The target is the MIP18 family-like domain-containing protein, possibly a single domain of it.

Target sequence: MDQNEELKEKIIAELKKIFDPEIPINIYDLGFIYDIGIDNGKVHILMTLTVPGCPIHHILTRQIKEQLSRLDGIEEVDVELTFEPRWSVEKITEDGKARLRELGYNV

Starting nanobody, numbered sequentially along the chain rather than by an antibody scheme: QVQLVESGGGLVQAGGSLRLSCTASGRTSSIAAMAWFRQAPGKEREFLATVTWNLGHAYYMDSVKGRFTISRDKGKNTVYLQMDSLKPEDTAVYYCTARGFRSGGYDYWGQGTQVTVSS

Modelled complex:
């Protein structure tokens, strides 16, 4: 009954281990993960980036698939990029904002 | 196939509040996000707000930010639009819409519900 909620929490924990190559903030706290769908061992990650055409998309997609494939109960990972809605600084989590302030950003 | 039915529209005085509801039925397990649009007579359809289904990540257009709140109840397959501090300019037909993963956009639309804000 709550197996997908447990798996979602584990997925979030793994996403928090994946960092933006230019900013040492994990992709979940940066607000890059818009949604996580789970369907019979198939995981859909809906994600964004700060601008379209960013070359790090393929790097992050590979890392997401590698990290999530280690979890029990995941047979397949699909990573979908969207810019609707466009990312904004408001999507950064409170933990992400705290980390950015430690690095000197005005957030 | 996903069917969307809006409700909660009506006549309200300026400064008042309304809550719109949109209930999804059919193959709702594939919904990734739901959104609200509106269309005033003679104008193009305007995006207002969206919420992602599983994580609840919301985004608002500046024109409604701070006045409108989008939320969802996964157990009832329903998305809401709480509209506060309504202005006559908010008068429009309000549409609920949904997208699935990998859909490329919003593919499912409700019939619309009229909101009229009188001065």
């Amino acid at each position: 009954m709550d197996q997908n909620e447990e798996l979602k929490e584990k997925i979030i924990a793994e996403l928090k281990k994946i960092f933006d190559p230019e900013i040492p903030i994990n992709i979940y706290d940066l607000g890059f993960i818009y949604d996580i769908g789970i369907d019979n061992g198939k995981v859909h990650i809906l994600m964004t980036l700060t601008v379209p055409g960013c070359p790090i998309h393929h790097i992050l997609t590979r890392q997401i698939k590698e990290q999530l494939s280690r979890l029990d109960g995941i047979e397949e990972v699909d990573v979908e990029l969207t810019f609707e809605p466009r990312w904004s600084v408001e999507k950064i989590t409170e933990d992400g904002k705290a980390r950015l302030r430690e690095l000197g950003y005005n957030v | 196939q996903v069917q969307l039915v809006e409700s909660g529209g009506g006549l309200v005085q300026a400064g008042g509040s309304l809550r719109l509801s949109c209930t999804a039925s059919g193959r709702t397990s594939s919904i990734a996000a739901m959104a609200w649009f509106r269309q005033a007579p003679g104008k193009e359809r305007e995006f207002l707000a969206t919420v992602t289904w599983n994580l609840g990540h919301a985004y608002y257009m500046d024109s409604v930010k701070g006045r409108f709140t989008i939320s969802r109840d996964k157990g009832k397959n329903t998305v809401y639009l709480q509209m506060d501090s309504l202005k006559p300019e908010d008068t429009a037909v309000y549409y609920c819409t949904a997208r699935g993963f990998r859909s490329g956009g919003y593919d499912y639309w409700g019939q619309g519900t009229q909101v009229t804000v009188s001065s």

All structures and effects on binding described here are computed from models of the complex, not measured.

Take Y59->R, in the binder's CDR2. The prediction is that it reduces binding. In the starting design, which serves as the baseline, Y59 rests against P85 in a target loop. With arginine there, the complex cannot be modelled reliably. Aromatic rings stack well on proline, so a flexible, charged chain is probably a poor replacement, especially with the target's positive K91 nearby. Y59 stays.

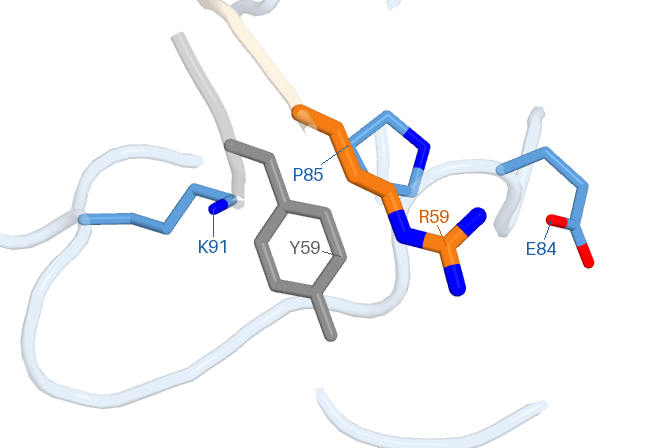
Y59->R near target E84, P85 and K91, with the old side chain in gray, the new one in orange and target residues in blue. The close-ups each come from a single predicted structure, whose polar contacts are dashed; the description keeps to bonds found in a majority of the models.

Consider W53->V, also in CDR2. Relative to the baseline, predicted affinity is lowered. W53 only grazes the target's D35, yet the valine variant finds no dependable binding position. So small a contact hardly explains the loss. The tryptophan may instead support the shape of its own loop, and it is kept.

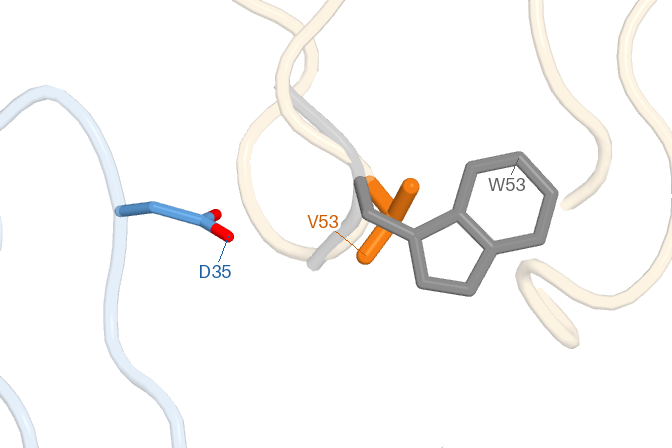
W53->V beside target D35.

The paired change Y59->W and R102->Y hurts predicted binding. W59 keeps the contact with target P85 and also reaches Y34 and K91. In CDR3, R102 forms a salt bridge with target D78 and a hydrogen bond to the backbone of V79. Tyrosine gives up both, lying against H44, D78 and E80 while retaining the backbone hydrogen bond to E80. Losing the charge pair may outweigh the added packing, but the two substitutions cannot be judged separately. Neither is adopted.

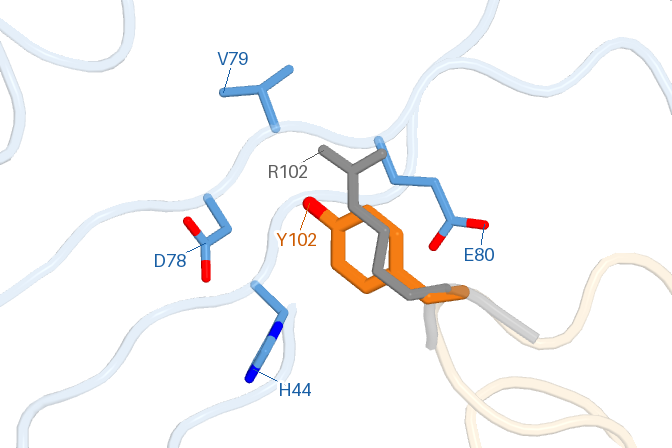
R102->Y among target H44, D78, V79 and E80.

Under F101->G, in CDR3, modelled binding is much worse. The F101 ring lies across the target's strands, touching D35, G37, H44 and L46. Because G37 has no side chain, it leaves room for a ring to settle close to the sheet, beside the hydrophobic L46. The glycine variant yields no trustworthy complex, probably because it leaves this patch uncovered and loosens the loop. F101 is retained.

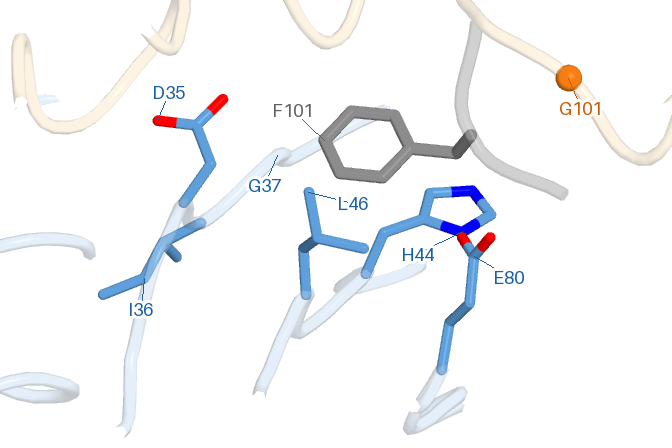
F101->G laid onto the baseline's pose, with target D35, I36, G37, H44, L46 and E80.

N54->D together with F101->R seems to hurt binding badly in the prediction. In CDR2, N54 hydrogen-bonds to target D35 and the backbone of I36, while its own backbone bonds to K8 and D35. Aspartate would remove the side chain's hydrogen-bond donor and put a negative charge beside D35. Arginine at 101 would put a charge where the ring covers L46. The variant's placement is too uncertain to read contacts from, and either substitution could be responsible. The baseline stands.

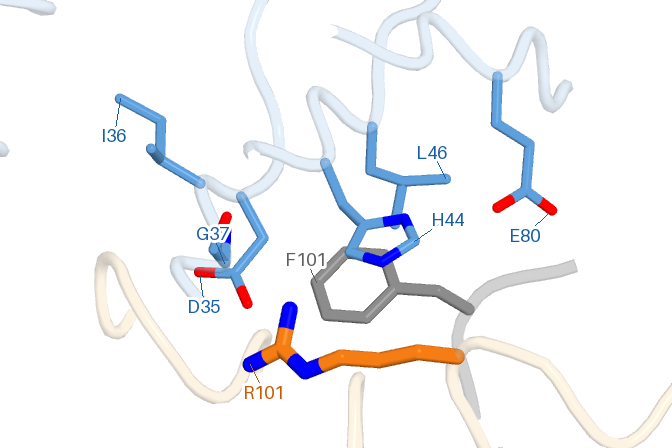
F101->R laid onto the baseline's pose, with target D35, I36, G37, H44, L46 and E80.

Now take R99->F, in CDR3. It is predicted to reduce binding sharply. R99 makes a salt bridge with E80 on a target strand, which phenylalanine cannot do, and no convincing arrangement of the complex emerges. The likely lesson is that this acidic part of the sheet needs a positive partner more than a hydrophobic cover. R99 stays.

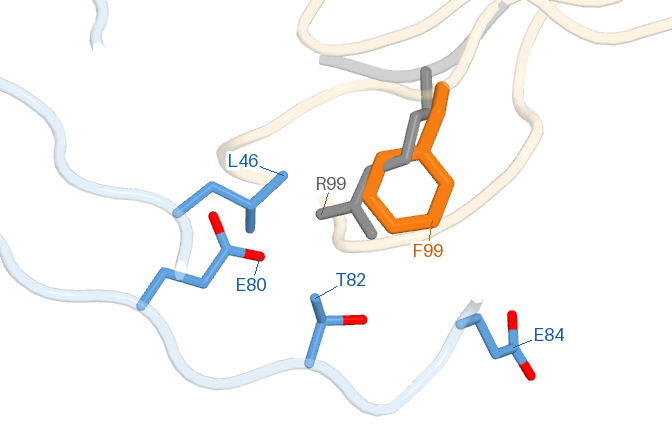
R99->F laid onto the baseline's pose, with target L46, E80, T82 and E84.

Consider H57->D, in CDR2. Computed affinity falls far below the baseline's. Histidine sits against the target's Y34, whereas with aspartate the model cannot place the binder with confidence. A short carboxylate offers little surface to an aromatic ring and is costly to shield from water, which may account for the drop. The substitution is discarded.

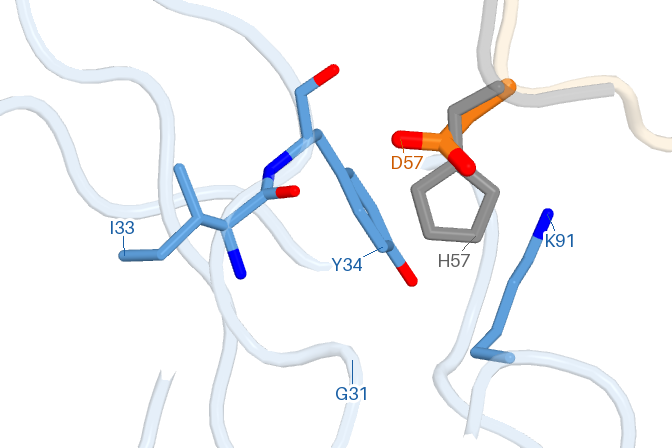
H57->D near target G31, I33, Y34 and K91.

The combined change S29->F and H57->F helps predicted binding. In CDR1, S29 has no consistent contact with the target, while F29 reaches D39 on a strand. F57 lies against target Y34, as the histidine did, but with a more hydrophobic ring. The gain could come from the new CDR1 contact, from better ring packing, or from both. This variant becomes the baseline, carrying both phenylalanines forward.

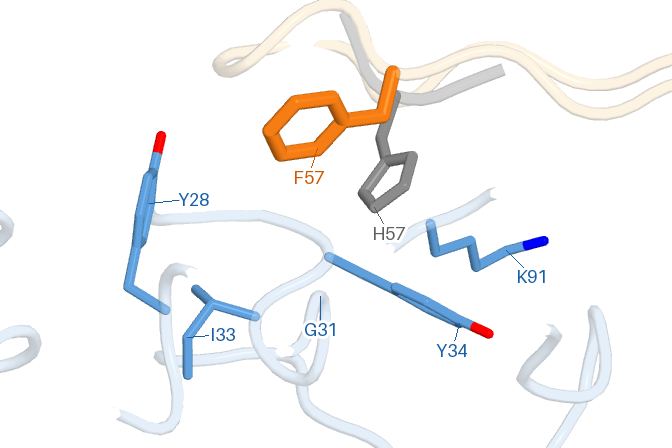
H57->F near target Y28, G31, I33, Y34 and K91.

Under S103->G, in CDR3, binding is expected to be much worse. Serine merely brushes the target's E80, but the glycine variant has no reliable docked position. The direct contact does not explain an effect this large. Glycine allows many more backbone conformations, so it may unsettle the stretch that presents the binder's F101 and R102. S103 is kept.

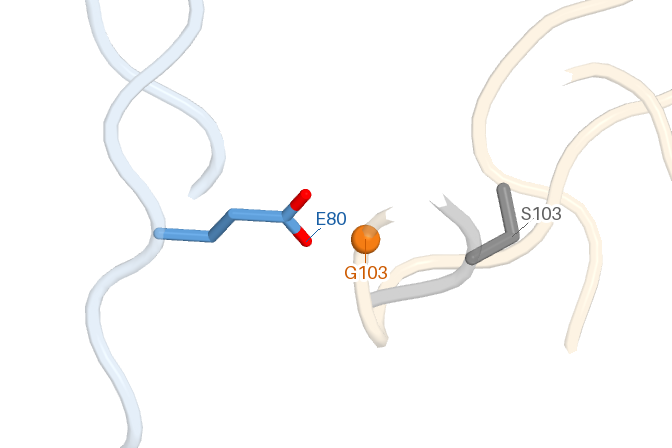
S103->G beside target E80.

G100->V, in the same loop, seems to help binding in the model. Neither glycine nor valine holds a contact with the target, but the neighbours shift. The binder's R99 gains a hydrogen bond to target T82, while R102 loses its bond to the backbone of V79. A plausible reading is that the branched valine restricts CDR3 to a shape that suits the sheet better. V100 joins the baseline.

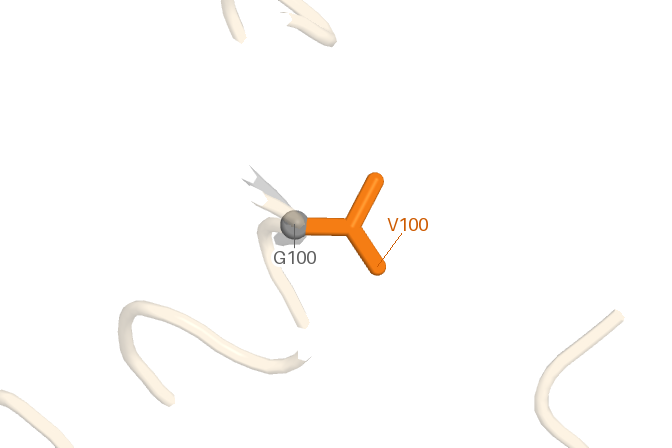
G100->V, with no target residue close enough to be drawn.

Take I31->A with Y59->L. The pair is predicted to reduce binding severely. I31, in CDR1, has only a glancing contact with target D35, and Y59 lies against P85. With both side chains made smaller, the modelled complex becomes unreliable. Loss of the ring at 59 would fit the earlier arginine result, but removing bulk from CDR1 may matter too. Both substitutions are dropped.

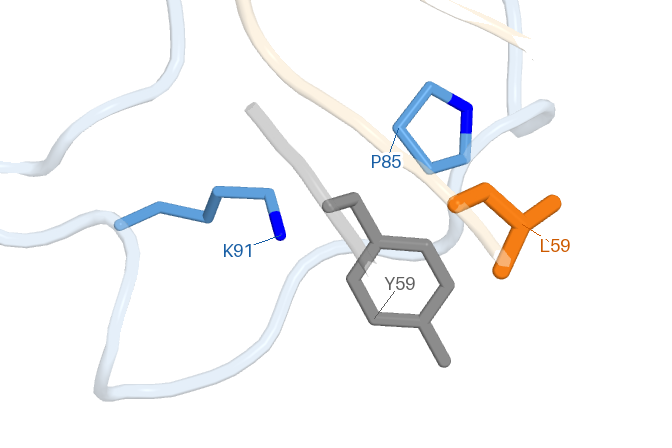
Y59->L near target P85 and K91.

Consider A33->M, in the binder's CDR1. Against the baseline, predicted affinity is raised. Alanine makes no lasting contact, whereas the longer methionine reaches target L46 and P85. A flexible, nonpolar chain suits these hydrophobic partners and probably fills space between the patches covered by the binder's F101 and Y59. Elsewhere, Y59 gains a contact with target K91, and F57 eases away from target Y34. M33 is carried into the baseline.

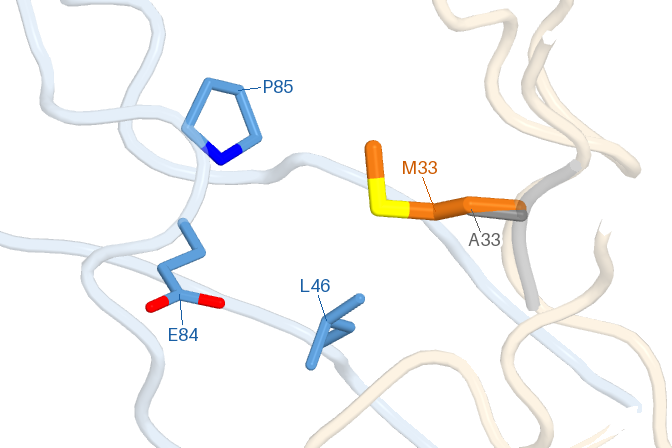
A33->M near target L46, E84 and P85.

The F57->R change hurts computed binding. In the current baseline, F57 only skims target Y28, I33 and Y34. Arginine forms hydrogen bonds to Y28 and to the backbone of I33, so the contacts alone would suggest a gain. Those bonds may not repay the cost of stripping water from a charged group and fixing a long side chain in place. Together with the aspartate result, this suggests that position 57 prefers an uncharged ring. F57 stays.

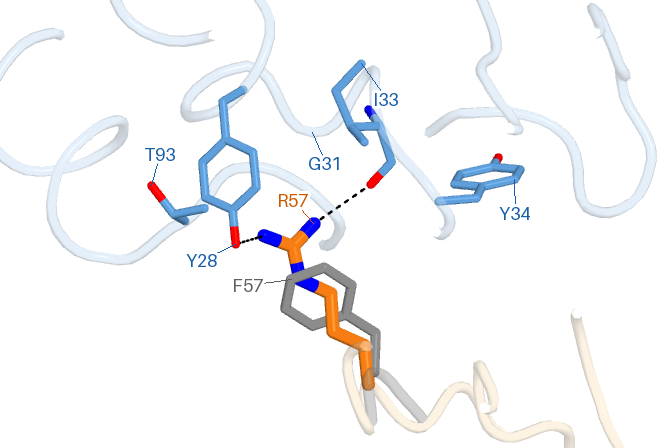
F57->R among target Y28, G31, I33, Y34 and T93.

Under L55->V, in CDR2, predicted binding is far worse. Both residues lie against target D35 and I36, and both make a backbone hydrogen bond to D35. The clearest difference is elsewhere, where the binder's Y59 loses touch with target K91, and this does not readily explain so large a drop. Valine is shorter and branches next to the backbone, so it may fit less snugly or tilt CDR2. L55 is retained.

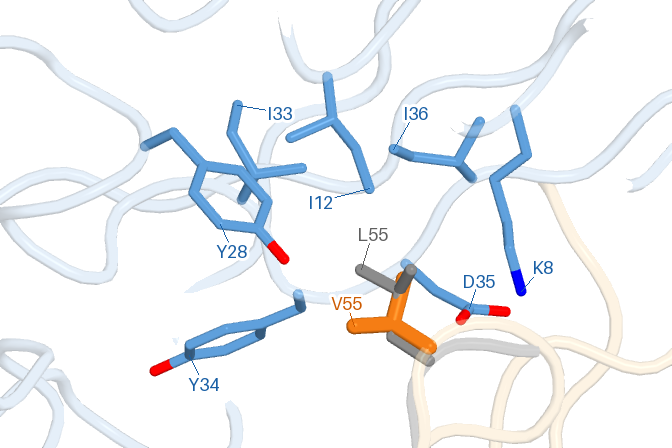
L55->V among target K8, I12, Y28, I33, Y34, D35 and I36.

R99->K together with R102->G seems to hurt binding in the prediction. In this baseline, R99 pairs with target E80, lies against T82, and hydrogen-bonds to T82 and the backbone of E84. Lysine keeps the salt bridge and touches L46, but loses the rest, as might be expected without arginine's broad guanidinium group. Glycine at 102 preserves the backbone bond to E80 while giving up the D78 salt bridge and the side-chain packing. Either loss could contribute, and both arginines stay.

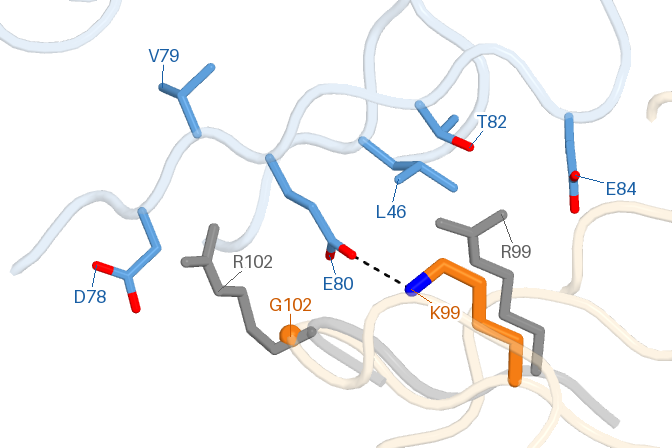
R99->K and R102->G, with target L46, D78, V79, E80, T82 and E84.

Now take R102->L by itself. It is predicted to reduce binding greatly. Leucine lies against target H44, D78 and E80 and keeps the backbone bond to E80, and the binder's G104 even adds a backbone bond to that residue. What disappears is the salt bridge with D78, which is missing from every replacement tried at 102. Since the tyrosine and glycine variants fall less far from their baselines, leucine may pay an extra price for crowding the carboxylates with a purely nonpolar group. R102 is kept.

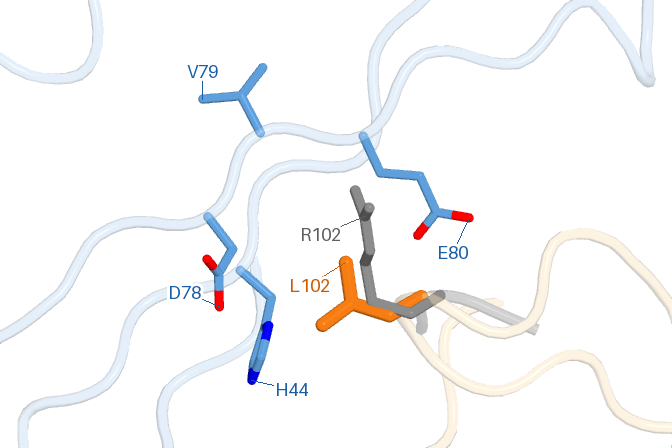
R102->L among target H44, D78, V79 and E80.

The best design overall carries S29->F, A33->M, H57->F and G100->V. It is predicted to bind far better than the starting nanobody, and its interface is modelled with confidence.

Final sequence: QVQLVESGGGLVQAGGSLRLSCTASGRTFSIAMMAWFRQAPGKEREFLATVTWNLGFAYYMDSVKGRFTISRDKGKNTVYLQMDSLKPEDTAVYYCTARVFRSGGYDYWGQGTQVTVSS

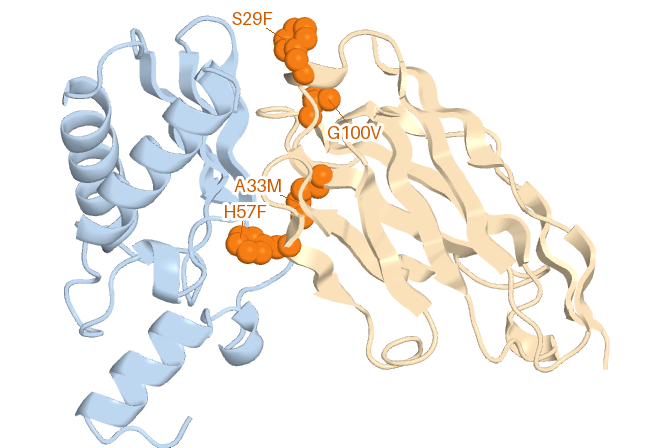
The whole final complex, with the target in pale blue, the binder in pale orange and the side chains that differ from the start as orange spheres.

The predictions favor a binder that meets the target's sheet with hydrophobic packing in one region and positive charge in another. They favor a ring at binder position 101, over target G37, H44 and L46, and a long nonpolar chain at 33, reaching L46 and P85. Tyrosine at 59 covers P85 and K91. For the acidic strand, the models prefer arginine at 102, facing D78, and arginine at 99, facing E80 and bonding to T82 and the E84 backbone.

Along target Y34, D35 and I36, the best design keeps the hydrogen bonds of binder T52 and N54 and the leucine at 55, although T52 is never varied and N54 is changed only in a pair. Phenylalanines at 29 and 57 are favored together, with their separate contributions unknown. Residues with little or no target contact also matter, probably through loop shape, and the models prefer W53, V100 and S103.

The predictions argue against a charge at 57, arginine at 59, hydrophobic replacements for the CDR3 arginines, glycine at 100, 101 or 103, and valine at 53 or 55. Added contacts do not guarantee better predicted binding here, particularly when they come at the cost of a salt bridge.